Shaping a nanobody against a four helix bundle protein

A lone tryptophan sits among leucines, a methionine and several acidic side chains on the helices of our target, a four helix bundle protein from Mangrovibacterium. What should a nanobody offer such a surface?

Target sequence: MTTPDQINFRNEMKIRLRTFVLDLLKMTEQIPYSQESKTLKAQLIRSGSSVYANYRAACRARSRNEFFAKLSIVVEEADETEMWLDLLILSEISNNDQTKRLHNESLEILKIMATARKNSN

Starting nanobody: QVQLVESGGGLVQAGGSLRLSCAASGSTFSRSHMGWYRQAPGKQRDFLAVIIEGWFALYADSVKGRFTISRDNAKNTAYLQMNSLKVEDTAVYYCAAKQRRRKRYIYWGQGTQVTVSS

Predicted starting complex, target first:
């Protein structure tokens, strides 16, 4: 049975992840088209939206084992999202303050999700 | 505490080829990004190429089709094969490395001079 504090945390995290996805969409719209940027944008949006979708699925888990399994997917997708943002910055395809802020947020999301997974085991 | 050692620079005729090497040493380098940049006198340092884990590579438009980045993960070494060299490729070439999940550290090599003569 989920406590009120856990419900509040999960609701706040869903809002945070939704905001993150929307901010990724806004940031990537500013990137000039190239075959390379098209690939990076598509990969980043796929993995970033997957973090949000799978976190929502994890919150609907009916067992501790299901929660851990779903959250493991969230951690994997969060790790991949960090990688694509890091590549955007390193390649200088998008290395502005907005992109760097989103990269920092992806690191925090990864840390939060890895800790939540560890604690659910 | 990553150290990068570049080699392979020198003087070459236009149309020629060079292969640069960047050997990385230090712990936990198997999952890093490695890249190449260059800086001509009076210019900003320009991105050329980056590779992850030996399979995914990105190139600047100015070198696409002429330069190839590759990586030997067992040796922690990145390579830049430069073909069809032009006089405007003359610059100091820098190797860069960044370990994943670290926002603050891009490690740079000392640079190696490439001079392309006509």
């Amino acid at each position: 049975m989920t406590t009120p504090d856990q419900i509040n945390f999960r609701n706040e995290m869903k809002i945070r992840l939704r905001t993150f996805v929307l901010d990724l969409l806004k940031m990537t719209e500013q990137i000039p088209y190239s075959q390379e940027s098209k690939t990076l944008k598509a990969q980043l949006i796929r993995s970033g939206s997957s973090v949000y979708a799978n976190y929502r699925a994890a919150c609907r888990a009916r067992s501790r084992n299901e929660f851990f399994a779903k959250l493991s997917i969230v951690v994997e997708e969060a790790d991949e999202t960090e990688m694509w943002l890091d590549l955007l910055i390193l390649s200088e395809i998008s290395n502005n303050d907005q992109t760097k802020r989103l990269h920092n947020e992806s690191l925090e999301i990864l840390k939060i999700m890895a800790t939540a997974r560890k604690n659910s085991n | 505490q990553v150290q990068l050692v570049e080699s392979g620079g020198g003087l070459v005729q236009a149309g020629g080829s060079l292969r640069l090497s960047c050997a990385a040493s230090g712990s936990t380098f198997s999952r890093s990004h490695m890249g190449w940049y260059r800086q001509a006198p009076g210019k900003q340092r320009d991105f050329l190429a980056v590779i992850i884990e030996g399979w995914f590579a990105l190139y600047a438009d100015s070198v696409k089709g002429r330069f190839t980045i590759s990586r030997d993960n067992a040796k922690n070494t990145a390579y830049l094969q430069m073909n069809s060299l032009k006089v405007e490729d003359t610059a100091v070439y820098y190797c860069a490395a960044k370990q994943r999940r670290r926002k603050r550290y891009i490690y740079w090599g000392q640079g190696t001079q490439v001079t392309v003569s006509s």

Every verdict on binding here comes from scoring the interface of a predicted structure, so neither structures nor outcomes are measured. Numbering runs sequentially along each chain rather than by an antibody scheme, and all mutations are in the binder.

Initially, the binder's CDR2 loop covers the target's Leu40, Met83, Trp84 and Leu87, while its basic CDR3 pairs with the target's Asp79, Glu82 and Asp86. Each design builds on the running best, beginning with this one.

What happens if CDR3 sheds charge, with arginine 101 to leucine and lysine 103 to glycine?

Result: Computed binding goes up, and both mutations stay. Position 101 gives up its salt bridge to target Asp79, and Gly103 only grazes target Leu107. However, binder Arg104 now rests against that leucine, and framework Phe47 against target Leu90. These gains may compensate, though neither mutation can be credited alone.

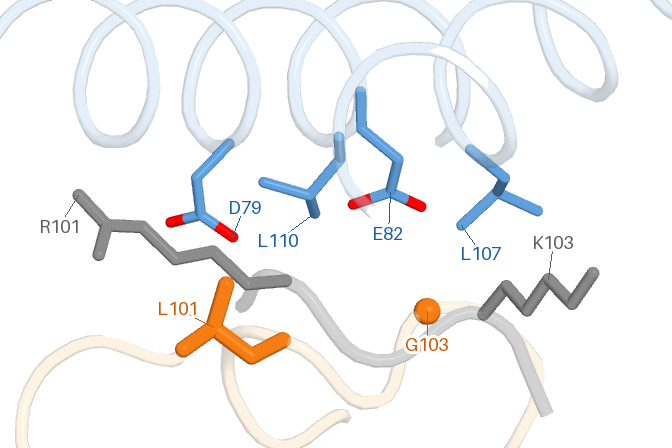
Arginine 101 to leucine and lysine 103 to glycine, with old side chains gray, new ones orange, and target Asp79, Glu82, Leu107 and Leu110 blue. Only one of the repeated predictions is pictured each time, with dashes for its possible hydrogen bonds; the text counts only contacts that most of the models share.

How does phenylalanine 56 to leucine, in CDR2, fare?

Result: It is predicted to weaken binding. The ring lies against target Thr39, Leu40 and Trp84, and with leucine the binder cannot be placed reliably. A smaller side chain probably covers this patch less well.

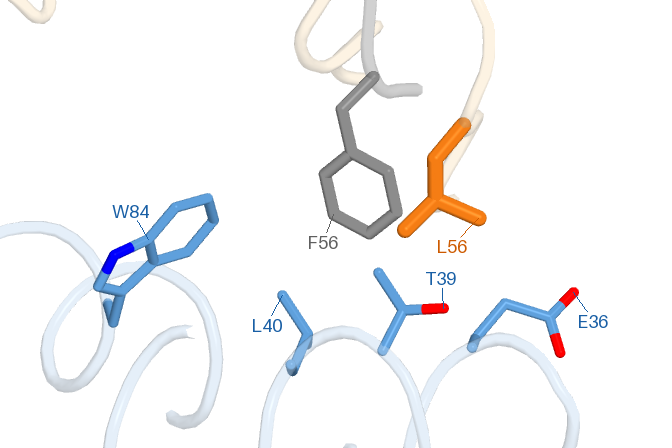
Phenylalanine 56 to leucine, beside target Thr39, Leu40 and Trp84.

What about arginine 104 to leucine, in CDR3?

Result: The mutation is predicted to be harmless but no improvement, and is not kept. It removes a positive charge near target Lys111 and trades contact with target Leu107 for Leu110, perhaps an even exchange.

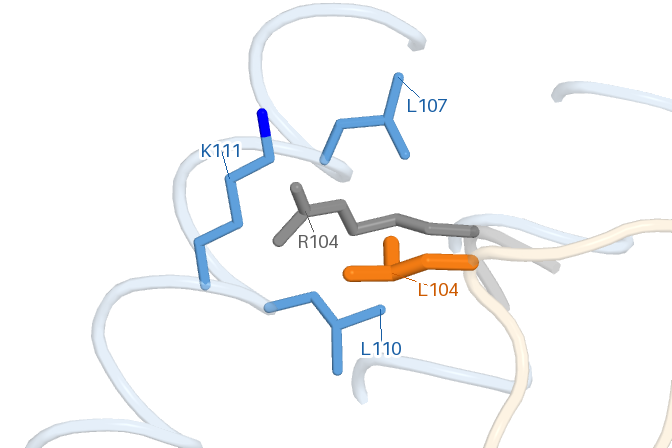
Arginine 104 to leucine, near target Leu107, Leu110 and Lys111.

Suppose CDR2 becomes more polar, with leucine 58 to asparagine?

Result: Computed binding goes down sharply. Leucine touches target Glu36 and Leu40, whereas the asparagine design finds no dependable placement. An amide is presumably a poor partner for that target leucine.

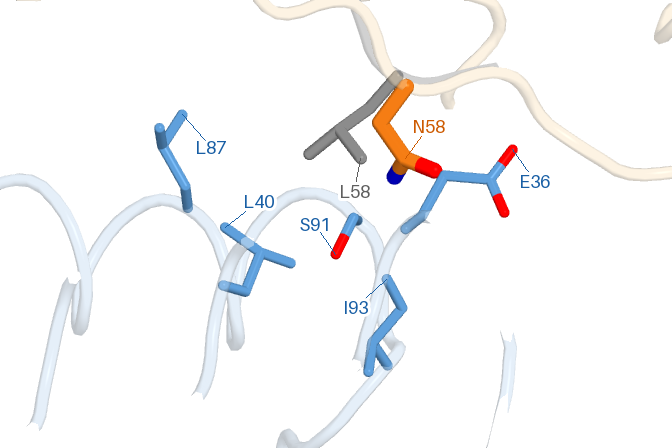
Leucine 58 to asparagine, overlaid on the earlier pose near target Glu36 and Leu40.

What follows from phenylalanine 56 to tyrosine with glycine 103 to histidine?

Result: This design scores far below the running best, and its placement is uncertain. It adds a hydroxyl near target Trp84 and bulk where glycine skims target Glu82 and Leu107. Either could interfere.

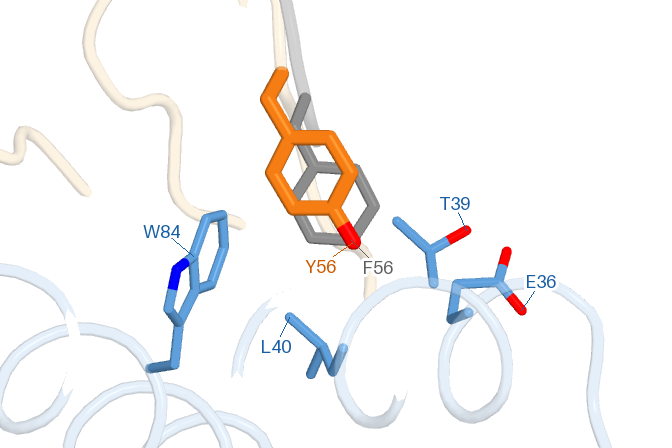
Phenylalanine 56 to tyrosine, beside target Leu40 and Trp84.

And histidine 33 to valine, in CDR1, with phenylalanine 56 to leucine?

Result: The pair is expected to hurt badly. It replaces the rings touching target Met83 and Trp84, and no convincing complex emerges. The drop exceeds that for Leu56 alone, suggesting that His33 contributes.

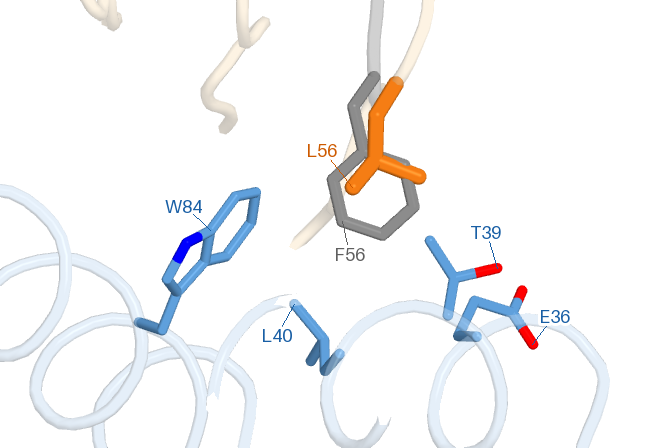
Phenylalanine 56 to leucine, facing target Thr39, Leu40 and Trp84.

What if phenylalanine 56 to leucine accompanies lysine 98 to tyrosine and arginine 100 to leucine?

Result: Together they are predicted to be very harmful. Binder Arg100 pairs with target Asp79, and binder Lys98 lies near target Glu82 and Asp86. The new design has no trustworthy pose, plausibly because losing these charges compounds losing the ring.

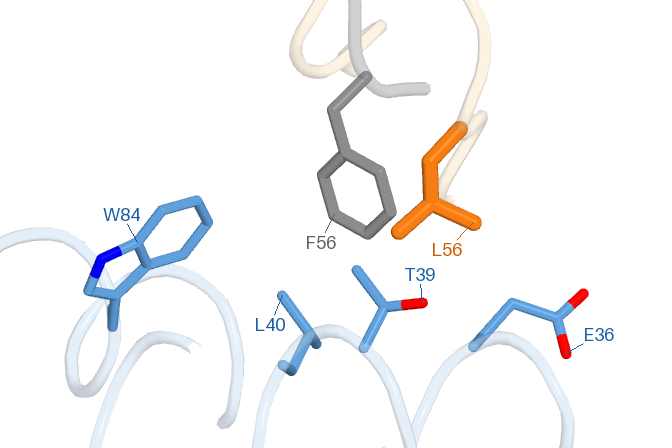
Phenylalanine 56 to leucine, with target Glu36, Leu40 and Trp84.

What does phenylalanine 56 to tyrosine do alone?

Result: It scores below the running best. Packing against target Leu40 and Trp84 can no longer be modelled with confidence. Aromatic character seems insufficient, perhaps because the hydroxyl is costly to bury.

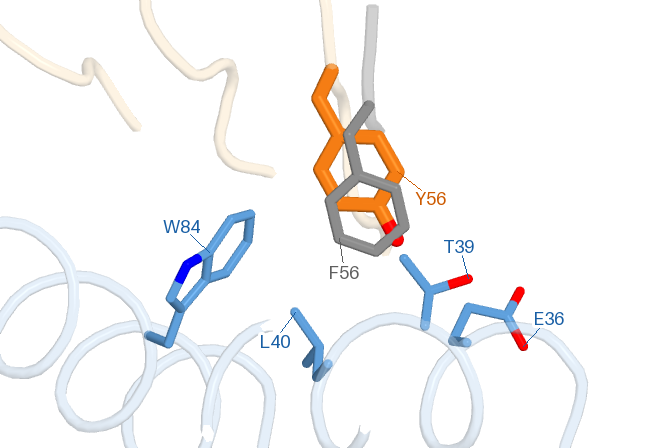
Phenylalanine 56 to tyrosine, near target Thr39, Leu40 and Trp84.

How about isoleucine 52 to threonine, also in CDR2?

Result: This is predicted to be helpful and is carried forward. Isoleucine touches target Met83 and Leu87, while threonine meets target Trp84, and binder Arg31 gains a salt bridge to target Glu76. The smaller branched side chain may let the loops settle differently.

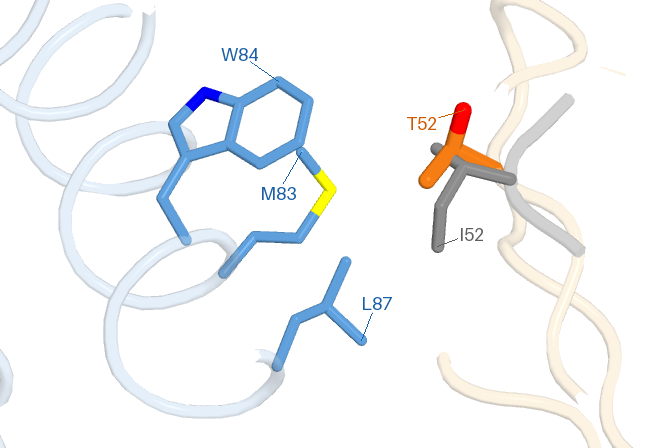
Isoleucine 52 to threonine, beside target Met83, Trp84 and Leu87.

What would you expect from serine 32 to phenylalanine, in CDR1?

Result: Computed binding goes down steeply. Neither residue touches the target consistently, yet binder Arg31 and Arg100 lose their links to target Glu76, and binder Leu58 leaves target Leu87. The effect appears indirect.

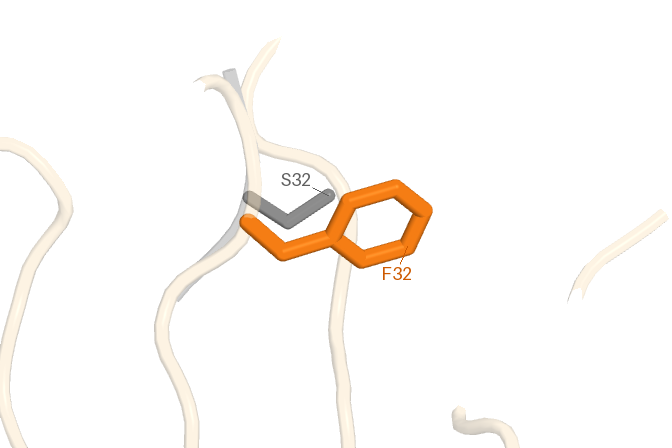
Serine 32 to phenylalanine, with no target residue close enough to draw.

Where does leucine 101 to histidine take us?

Result: It is predicted to strengthen binding and joins the running best. Leucine contacts only target Asp79, whereas histidine hydrogen bonds to it and also reaches target Glu82, Leu107 and Leu110. A polar ring plausibly suits this partly acidic, partly oily spot. The pose shifts, and binder His33 and Tyr37 gain hydrogen bonds to target Asp86 and the Leu90 backbone, respectively, while binder Arg31 loses its salt bridge.

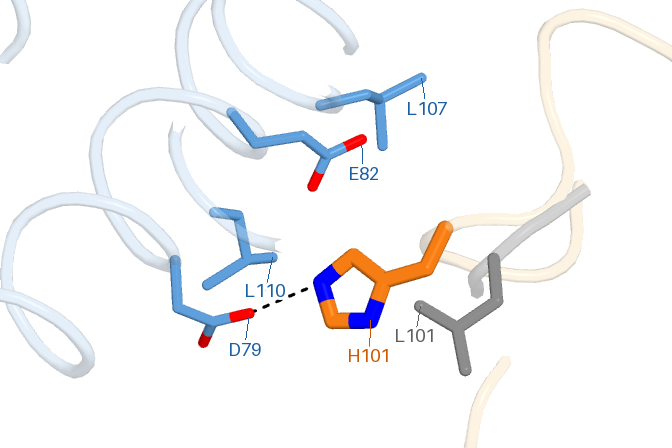
Leucine 101 to histidine, among target Asp79, Glu82, Leu107 and Leu110.

In this pose, what comes of phenylalanine 56 to leucine with glutamine 99 to leucine?

Result: The design scores far below the running best. Leu56 retains target Trp84 but misses Leu40 and Leu87, and binder His101 loses target Leu107. Position 99 makes no lasting contact either way, so reduced packing is a likely cause.

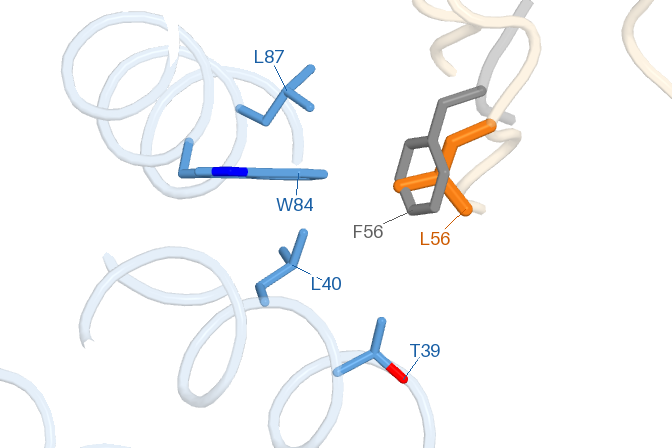
Phenylalanine 56 to leucine, beside target Leu40, Trp84 and Leu87.

And serine 32 to phenylalanine with phenylalanine 56 to leucine?

Result: These are predicted to weaken binding greatly. Leu56 again keeps only target Trp84, and Phe32 finds no steady partner. Binder Leu58 trades target Ser91 for Leu40 and Leu87, apparently too little compensation, while binder His33 loses target Leu87.

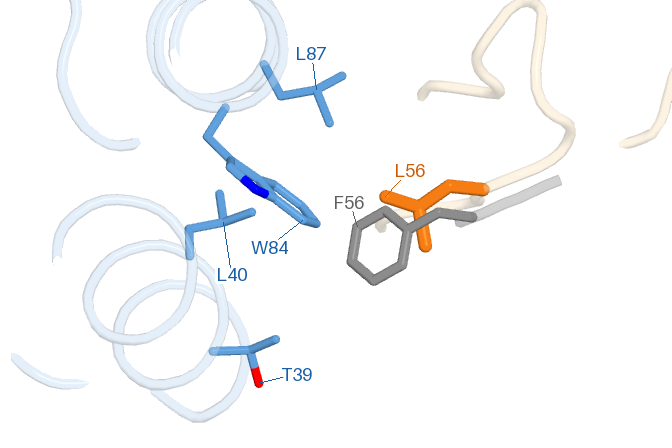
Phenylalanine 56 to leucine, with target Thr39, Leu40, Trp84 and Leu87.

What of leucine 58 to valine, glycine 103 to lysine and arginine 104 to isoleucine together?

Result: The design scores above the running best and replaces it. Val58 keeps target Glu36 and exchanges Ser91 for Leu40, while the restored Lys103 only brushes the target. Ile104 gives up a hydrogen bond to target Asn104 but nestles against target Ile89 and His103. Better nonpolar fit may be responsible, though no mutation is isolated.

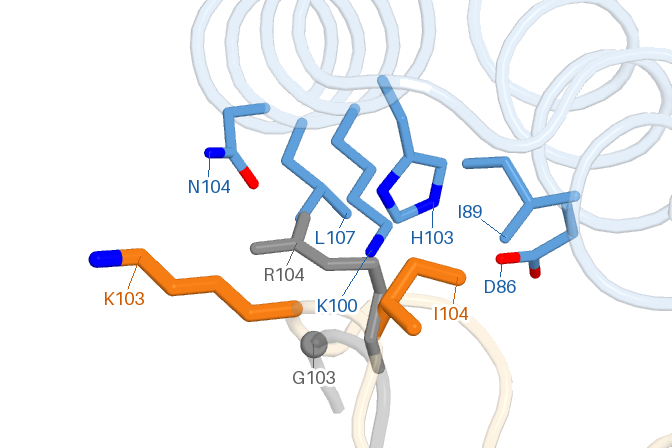
Arginine 104 to isoleucine and glycine 103 to lysine, near target Ile89, His103, Asn104 and Leu107.

How does the interface respond to arginine 100 to phenylalanine?

Result: This is expected to hurt severely. Arginine forms salt bridges with target Asp79 and Glu82, hydrogen bonds to the former's backbone and lies along target Met83. Phenylalanine could supply only the packing, which may explain why no reliable pose appears.

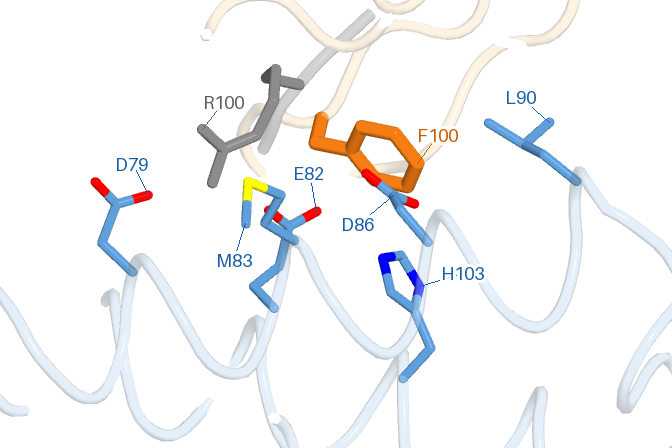
Arginine 100 to phenylalanine, overlaid on the earlier pose near target Asp79, Glu82 and Met83.

What happens with arginine 102 to glycine?

Result: Computed binding goes far down, and the placement becomes doubtful. The arginine only skims target Glu82, His103 and Leu107, so contacts do not explain this. Glycine might make CDR3 too flexible.

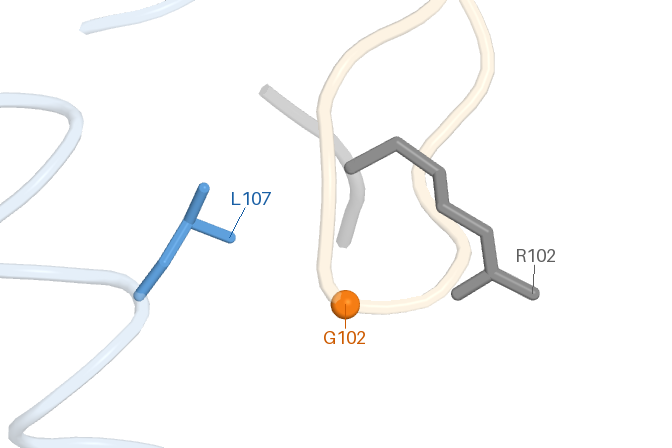
Arginine 102 to glycine, overlaid on the earlier pose near target Leu107.

What does serine 32 to phenylalanine do in the present running best?

Result: Here it is predicted to strengthen binding, and it stays. Position 32 still has no stable target contact, but binder Thr52 gains target Met83, binder Arg100 bridges to target Asp86, and binder His101 presses against target Asp79. The effect again seems indirect, with its direction probably set by the intervening mutations.

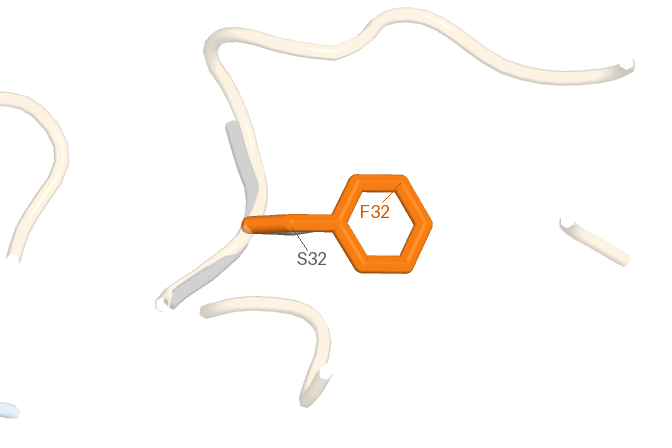
Serine 32 to phenylalanine, with no target residue near enough to show.

That design is the overall best and scores far above the start, with a confidently predicted interface. It carries Phe32, Thr52, Val58, His101 and Ile104.

Final nanobody: QVQLVESGGGLVQAGGSLRLSCAASGSTFSRFHMGWYRQAPGKQRDFLAVITEGWFAVYADSVKGRFTISRDNAKNTAYLQMNSLKVEDTAVYYCAAKQRHRKIYIYWGQGTQVTVSS

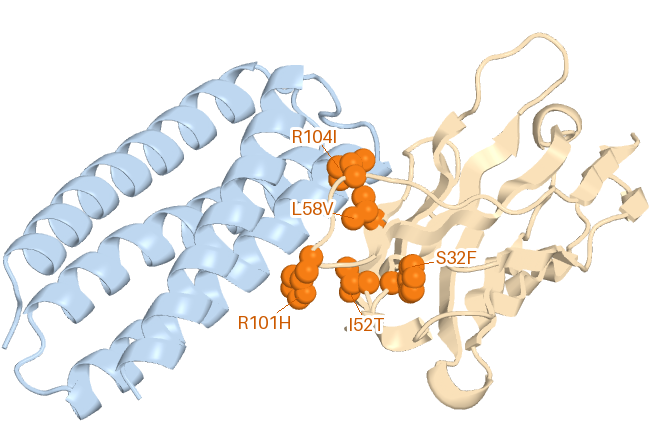
The final complex, with the target pale blue, the binder pale orange and side chains that differ from the start as orange spheres.

So what does this target want? The predictions favor phenylalanine at binder position 56 against target Leu40, Trp84 and Leu87, flanked by a small threonine at 52 and a nonpolar residue at 58. Facing target Asp79, Glu82 and Asp86, they favor the binder's positive Lys98 and Arg100 and hydrogen-bonding His33 and His101. Binder Tyr37, Phe47, Val50 and Ile106 surround target Leu90, though none was varied, and binder position 104 accepts an aliphatic side chain.

The predictions disfavor leucine or tyrosine at binder position 56, asparagine at 58, hydrophobic replacements at 100 and glycine at 102. They favor Phe32 only in the final setting, so judge such a mutation within the design that will carry it.